Engineer: The target is a branched-chain-amino-acid transaminase from Bacteroidota, with this sequence: MMTTTLFDIRPVNHSRRTDVDLDNLKFGSVFSDHQFRMDFENGQWNTGVIEPFGNMSLSPAAMSLHYGQAIFEGMKAFRQEDGSVALFRPQANITRLNVSADRMCMPAVDEALFLEALSELVQLDAAWVPDGDGASLYIRPFMFSTEVHVGVKPSDEYRFMIFTCPVGPYYKGSVKVKVETEYTRAAPGGTGFAKAAGNYAAALKPTELAKAQGYQQILWTDAVEHKYIEESGTMNAVFVLDGKLVSPALGDTVLNGVTRNSVLTLSRHFGMEVEERRLSVAELKASAESGALTEAFGVGTAATMTPIEAIGFAGGDVSLPPIALWTVMPKLSKALDDIRRGRTEDHFGWRFTL

The starting minibinder is: MENVREILEKYPEAPPDELRIYIYVHHRRYVRAGLLTEEQQEIFERLKRLFARTKSEEGKRAVAEEMVSSLEEWVEEARR

Predicted starting complex, target first:
């Protein structure tokens, strides 16, 4: 059987890889040699192209620039112990991209096509996948409307793209979070379950206000009563309460995080009791004060896990136990990292080796 | 990449929803290689719809097994 080329592949003439020190990277500012691009027009997706990473020209009247019909994803590839490269949970990310696309009236991307495109792109740029502890290749799939038109309607034209960035260890340390009781991240019937670009823009003002008050992130609450915890910053939130792992339930207002799902799955695999339920601000505060709350952390693709050292309530900050005493978060962090890098058996089908 | 049968055997604890993309990639490869008839492609699309509407993990796993068995049979027939 003969192999055929799926995509129009246009390699760079000169790789930038040798100009980059993979042992000294900042997140999000170094981009690999190539990108994937696929245009939707006349009711269908055109043949995908793999081409040099580079700028694009857009009309000032491109609809996404005005009306925000734009979605994105985030995922990673990891250098394995044997030198190969593996994608982490690509099914989860393409499923969520298509959930976001549906919410925003955008066309779906075929799941198998996505994996083929991503595989070809990452294989072409395999030298960009760092091998240092904590390092990875960050992958940004995204789609935006491209029709040239003034007026609010679903676009007739779209662009789907993937680019990648090598990233080093994500050293953020711990955070203090502010319980937010005025501004809203998500509301029932809104777009909070989708990775729509506008959701992230809308969060900027309250985040900057919290930073001015000495917090690093916001602990978001529901839009209706501001009584129930939803997310932490741009991440899902996980709490260890009376020895149980608790995370706010999924729904219209809580993004279905891939890292959240991975952490909850690993916790159950370890025999921990896991609760996906509403968690009130009042219960959280009382648990922090009594010592029932022993660990709290954000979970997301970029940082993986971010320990929360203190929570700012209306009546003042409450500190968690010293992070050096934590046992659950470190165990989950190591187990997840070991799976992603091929150090331990993948019981869950999360590791797609290229 | 591993063959389609190996997908189901390698990850006995994995939910079928996590594994379906690997099955679908193999299906696309076989279609491009001319190994599936139009009728077989339509049968596979019906299996995808059955998978989507099946609620239990046990039921989804049975549909995934049928997908893999069908692909194996069809490829074997094409190579005779």

Analyst: All structures and binding outcomes here are computational predictions, not measurements.

Engineer: Binder Asp17 grazes target Gln91, while binder Arg32 rests on target Leu6 and forms a salt bridge with Glu116. Would you estimate that D17T+R32V strengthens, weakens or preserves binding?

Analyst: Weakens it greatly, by this estimate, leaving no reliable pose. Valine cannot form that salt bridge, a plausible cause, though neither substitution is isolated. The starting design remains the reference.

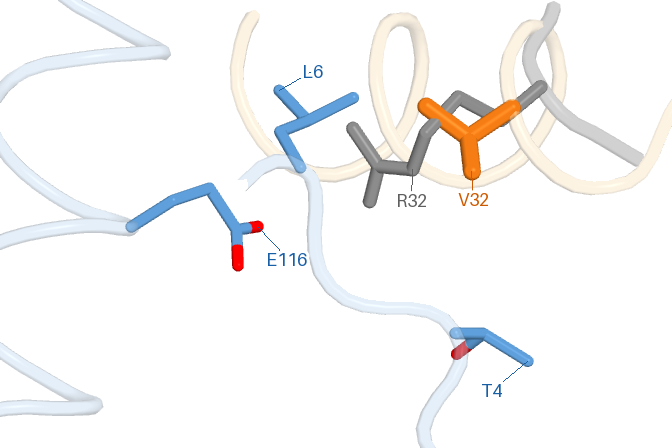
R32V near target Thr4, Leu6 and Glu116, with the old side chain gray, the new one orange and target residues blue. Here and below, any dashes link polar atoms that lie close in one sampled model; the description keeps to bonds found in a majority of the models.

Engineer: Binder Ala14 lies against target Phe348. Binder Arg20 contacts target Gln91, hydrogen-bonds to Thr95 and pairs with Glu111. What is the expected outcome of A14I+R20Q?

Analyst: Probably diminished binding, with no dependable placement. Glutamine gives up the charge pairing, and isoleucine may crowd the loop contact. Both are dropped.

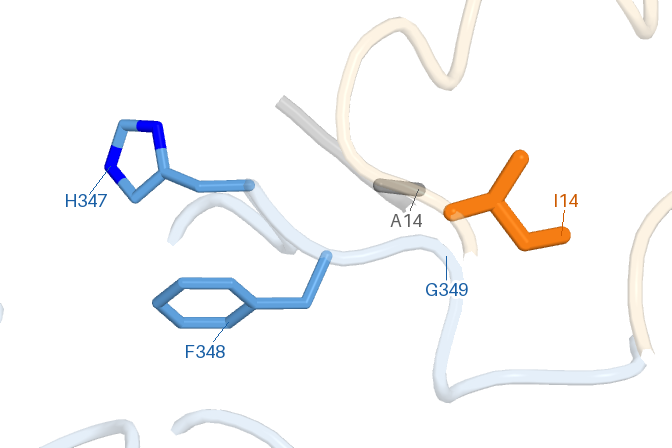
A14I beside target His347, Phe348 and Gly349.

Engineer: Binder Arg32 pairs with target Glu116, and binder Leu35 has no steady contact. Is R32F+L35F deleterious?

Analyst: Yes, severely, in prediction, and the docking becomes uncertain. Again the salt bridge cannot form, although the ring at 35 could share the blame. The reference stands.

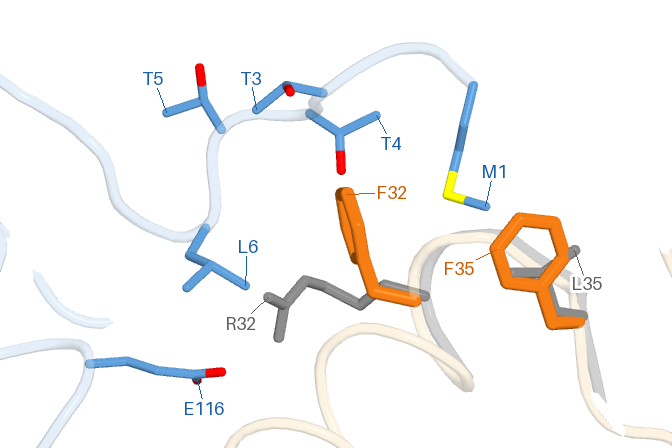
R32F+L35F overlaid on the reference pose, near target Thr4, Leu6 and Glu116.

Engineer: What is your estimate for D17L alone, given binder Asp17's faint contact with target Gln91?

Analyst: It weakens predicted binding and leaves no trustworthy pose, so Asp17 stays. The contacts don't explain this. Aspartate may stabilize the start of its helix, as it often does.

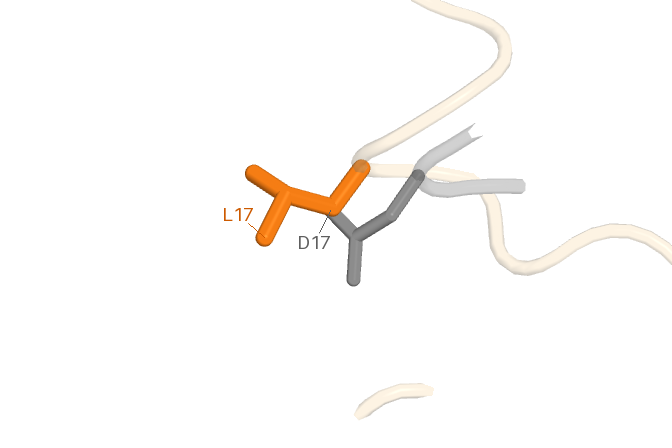
D17L, with no target residue near enough to draw.

Engineer: Binder Arg28 forms salt bridges with target Asp110 and Glu116 and lies along Ala112 and Leu113. What should we expect from R28V?

Analyst: Probably diminished binding, without a settled pose, so Arg28 stays. This acidic patch seems to need arginine's reach and charge, and valine offers neither.

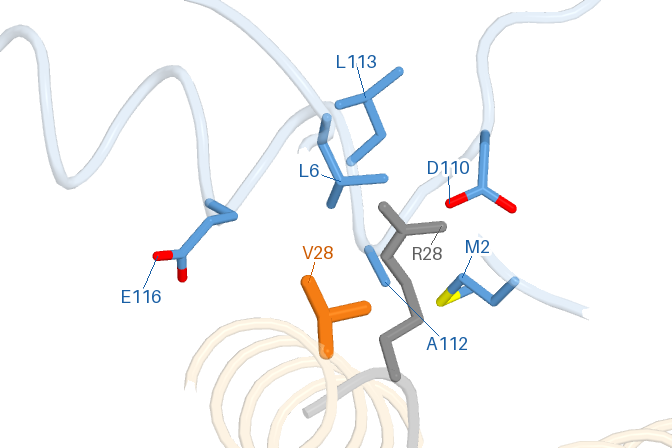
R28V facing target Asp110, Ala112, Leu113 and Glu116.

Engineer: Binder Glu13 brushes target His269, His347 and Phe348, and binder Arg20 engages target Thr95 and Glu111. Is E13Q+R20D harmful?

Analyst: Yes, it is predicted to be very harmful, with no credible pose, and is discarded. Aspartate could repel target Glu111, though E13Q may contribute.

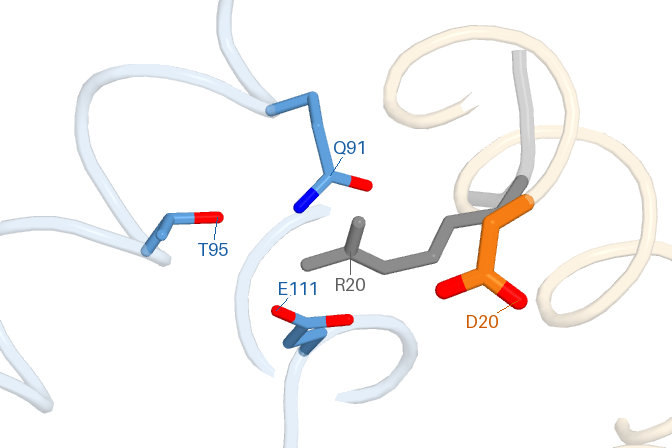
R20D overlaid on the reference pose, near target Gln91, Thr95 and Glu111.

Engineer: Binder Ile21 packs against target Gln91, Glu111 and Leu115, and its backbone hydrogen-bonds to Gln91. Binder Tyr22 meets target Phe352 and hydrogen-bonds to the Gly349 backbone. How do you rate I21Y+Y22L?

Analyst: Much weaker, by this estimate, and no reliable complex emerges. Tyrosine may be too large at 21, while leucine lacks the hydroxyl at 22. Neither is kept.

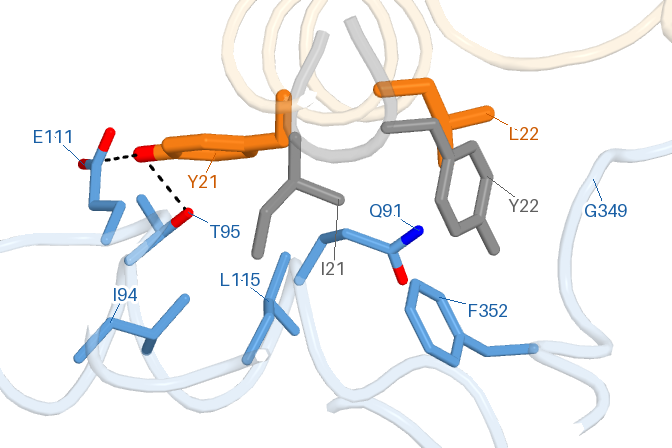
I21Y+Y22L among target Gln91, Glu111, Leu115, Gly349 and Phe352.

Engineer: What is the expected outcome of Y22H alone, at that contact with target Gly349 and Phe352?

Analyst: Probably diminished binding, with placement uncertain. Histidine is aromatic and can donate a hydrogen bond, but is likely too short to reach the same backbone. Binder Tyr22 stays.

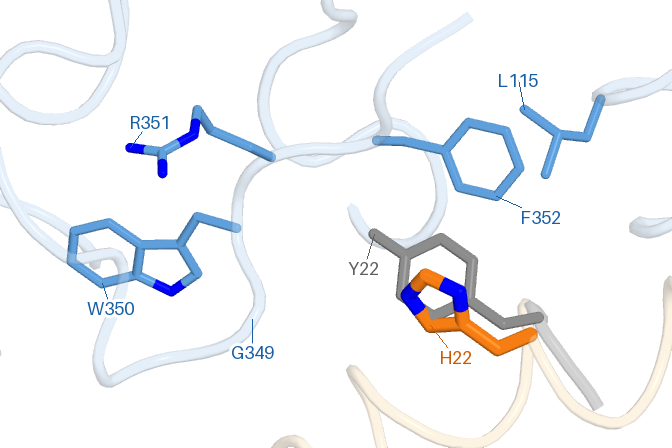
Y22H near target Leu115, Gly349 and Phe352.

Engineer: Binder Glu13 skims target His347 and Phe348, and binder Ala14 sits against that phenylalanine. Is E13R+A14R deleterious?

Analyst: Yes, strongly, according to the prediction, which finds no convincing pose. Long, charged side chains may fit poorly against these rings. The reference is unchanged.

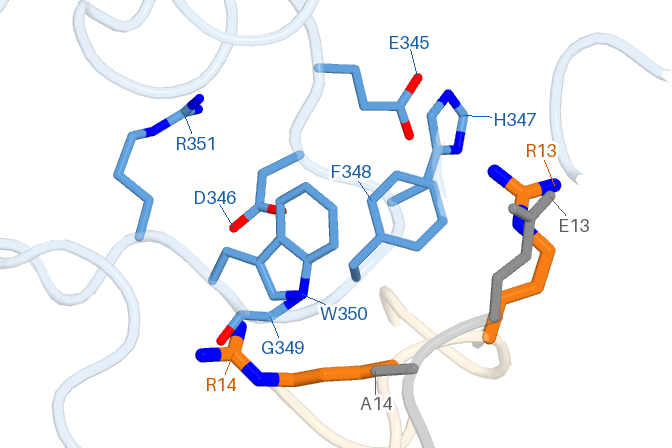
E13R+A14R overlaid on the reference pose, beside target Asp346, His347 and Phe348.

Engineer: Binder Ala33 only just reaches target Met1. Does A33E strengthen, weaken or preserve binding?

Analyst: Strengthens it, by this estimate, and this variant becomes the reference. Glu33 has no steady target contact, so the interface offers no explanation.

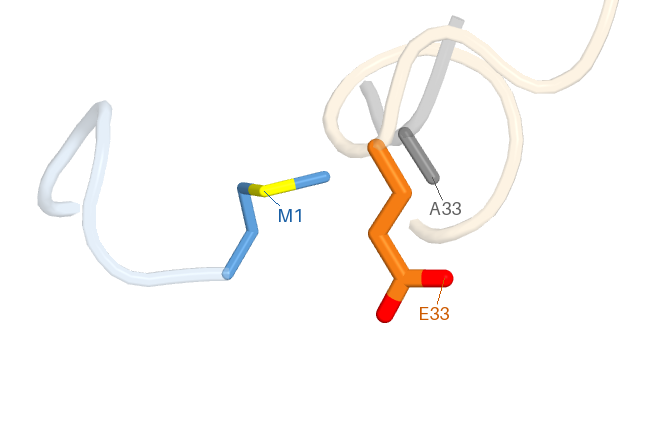
A33E near target Met1.

Engineer: Binder Ile21 sits against target Gln91, Glu111 and Leu115, while binder His27 has no lasting contact. What do you expect from I21V+H27F?

Analyst: Probably improved binding, and both are carried forward. Val21 keeps that packing but loses the backbone hydrogen bond to target Gln91. Binder Glu18 now packs against and hydrogen-bonds to Gln91, while binder Arg20 stops packing there. The smaller valine may let the helix settle differently, but Phe27, though without steady contact, could also matter.

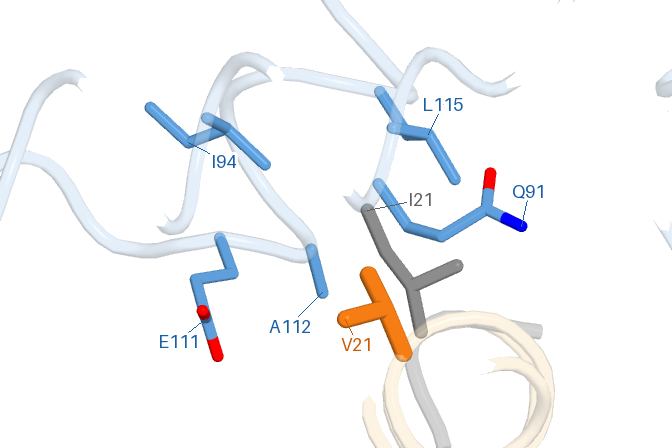
I21V against target Gln91, Glu111 and Leu115.

Engineer: Binder Glu13 lightly touches target His269 and His347, and binder Arg46 makes no steady contact. Is E13L+R46E deleterious?

Analyst: No; it is predicted to be advantageous and becomes the reference. Leu13 packs against target His347 and Phe348 and makes a backbone-to-backbone hydrogen bond with His347. Binder Tyr11 gains contact with target Asp346, and binder Pro12 with His347. A nonpolar side chain plausibly seats the loop on these rings, although Glu46, still without steady contact, may help indirectly.

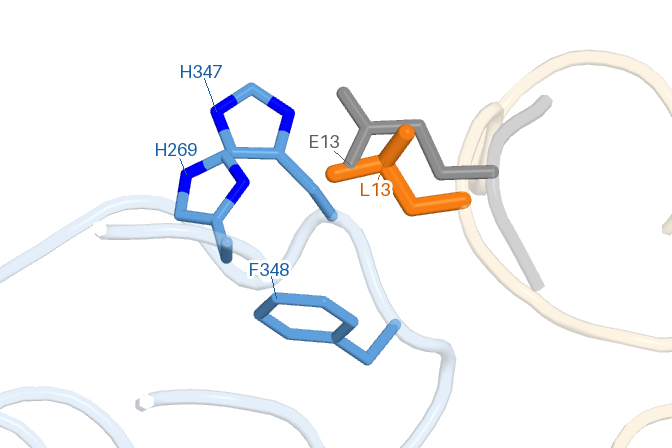
E13L beside target His269, His347 and Phe348.

Engineer: Binder Glu18 pairs with target Arg89, hydrogen-bonds to Gln91 and contacts Trp350. Binder Tyr22 now hydrogen-bonds to target Gln91 as well as Gly349, and touches Leu115 and Phe352. Your estimate for E18F+Y22N?

Analyst: Far weaker predicted binding, so the reference holds. Phe18 only rests on target Gly349, and Asn22 keeps just the bond to Gln91. Binder Asp17 gains contact with target Gln91 and Ala92, but the loop's recent gains at target Asp346 and His347 largely vanish. Losing the salt bridge and the tyrosine's packing together probably unseats that loop.

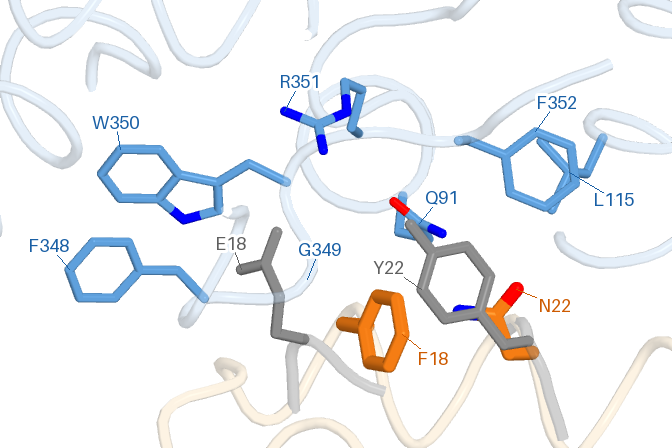
E18F+Y22N near target Gln91, Leu115, Gly349 and Phe352.

Engineer: Binder Glu18 and Arg32 form salt bridges with target Arg89 and Glu116, respectively. What is the expected outcome of E18P+R32Q?

Analyst: Probably much diminished binding, with no dependable pose. Both charge pairs are removed, and proline lacks a backbone NH to offer target Gln91. Neither is kept.

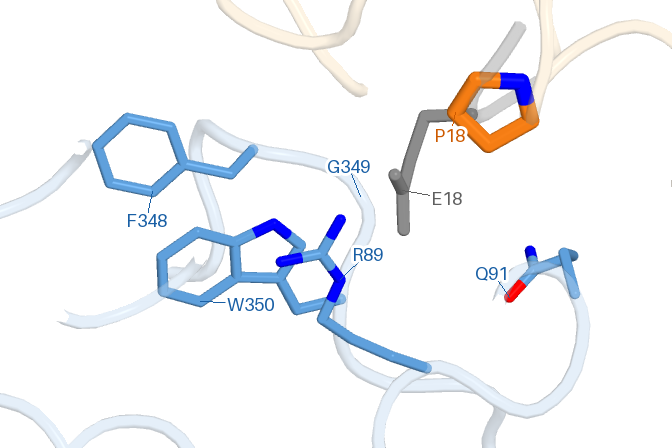
E18P near target Arg89, Gln91 and Trp350.

Engineer: Binder Tyr11 lies along target Asp346 through Gly349, and binder Val21 meets target Gln91, Glu111 and Leu115. Is Y11K+V21Y harmful?

Analyst: Yes, severely, as modelled, and the pose is unresolved. Lysine gives up a broad ring surface, and tyrosine may again overfill position 21. The reference stays.

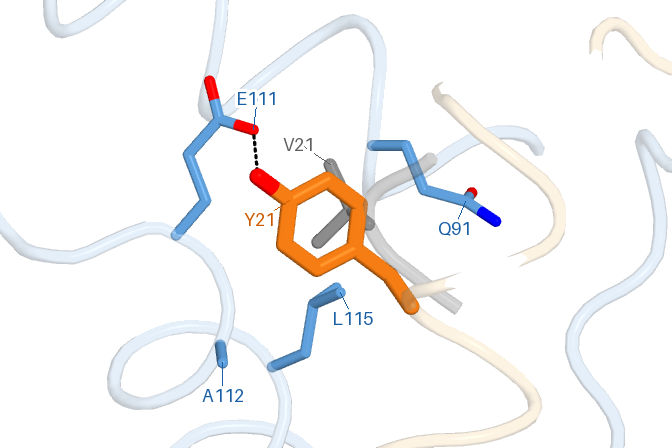
V21Y facing target Gln91, Glu111 and Leu115.

Engineer: Binder Leu13 lies on target His347 and Phe348, while binder Lys48 grazes target Asp110. How would you estimate L13E+K48Y?

Analyst: Much weaker in prediction, with no reliable placement, so it is dropped. Glutamate probably sacrifices leucine's packing, but earlier designs docked with Glu13, so K48Y may matter too.

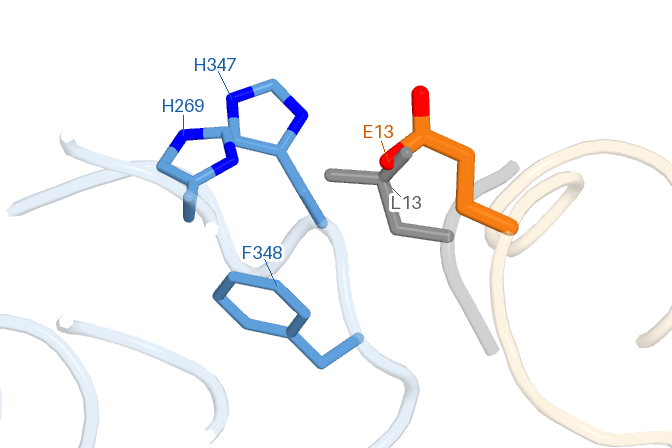
L13E beside target His269, His347 and Phe348.

Engineer: Binder Val21 and Val25 both touch target Leu115, with Val25 also on Ala112. What should we expect from V21L+V25Y?

Analyst: Probably much diminished binding, and neither is kept. Leu21 adds target Pro90 to its contacts, while Tyr25 leaves Ala112 and reaches Glu116 and Phe352. However, binder Glu18 loses a hydrogen bond to target Gln91 and its packing on Trp350, and binder Arg20 loses its bond to target Thr95. The added bulk likely displaces the helix.

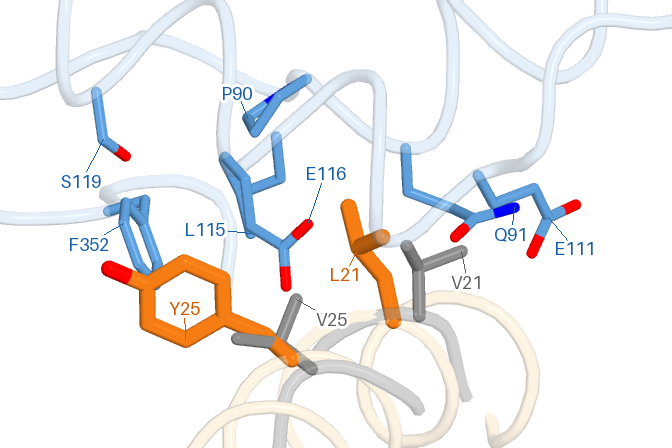
V21L+V25Y among target Pro90, Gln91, Leu115, Glu116 and Phe352.

Engineer: Which design is best overall?

Analyst: The one carrying E13L+I21V+H27F+A33E+R46E, with a confidently modelled interface and far better predicted binding than the start: MENVREILEKYPLAPPDELRVYIYVHFRRYVREGLLTEEQQEIFEELKRLFARTKSEEGKRAVAEEMVSSLEEWVEEARR

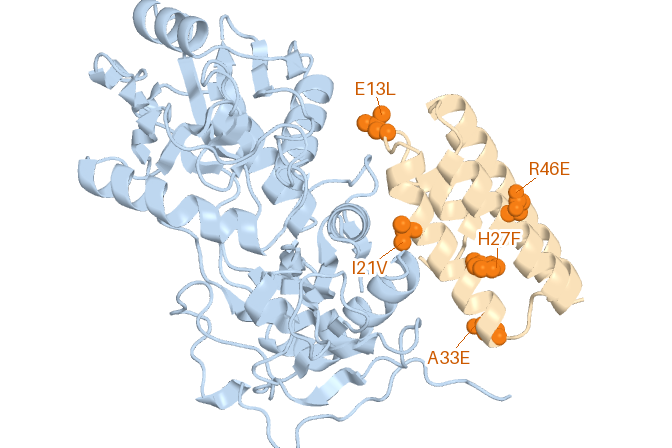
The final complex, with the target pale blue, the binder pale orange and side chains that differ from the start as orange spheres.

Engineer: What does this target want from a binder?

Analyst: The predictions favor a binder helix with compact, branched hydrophobic residues at 21 and 25 against target Leu115, flanked by complementary charges: Glu18 for target Arg89, Arg20 for target Glu111, and Arg28 and Arg32 for target Glu116. They favor tyrosine at 22, reaching target Gln91, Gly349 and Phe352. In the binder's loop, Tyr11, Pro12, a nonpolar Leu13 and a small Ala14 cover the target around His347 and Phe348.

They disfavor extra bulk at 14, 21 and 25, removing those charges, shortening Tyr22, or putting leucine in place of Asp17. Of these warnings, only those for 17, 22 and 28 rest on single substitutions; the others are inferred from paired ones.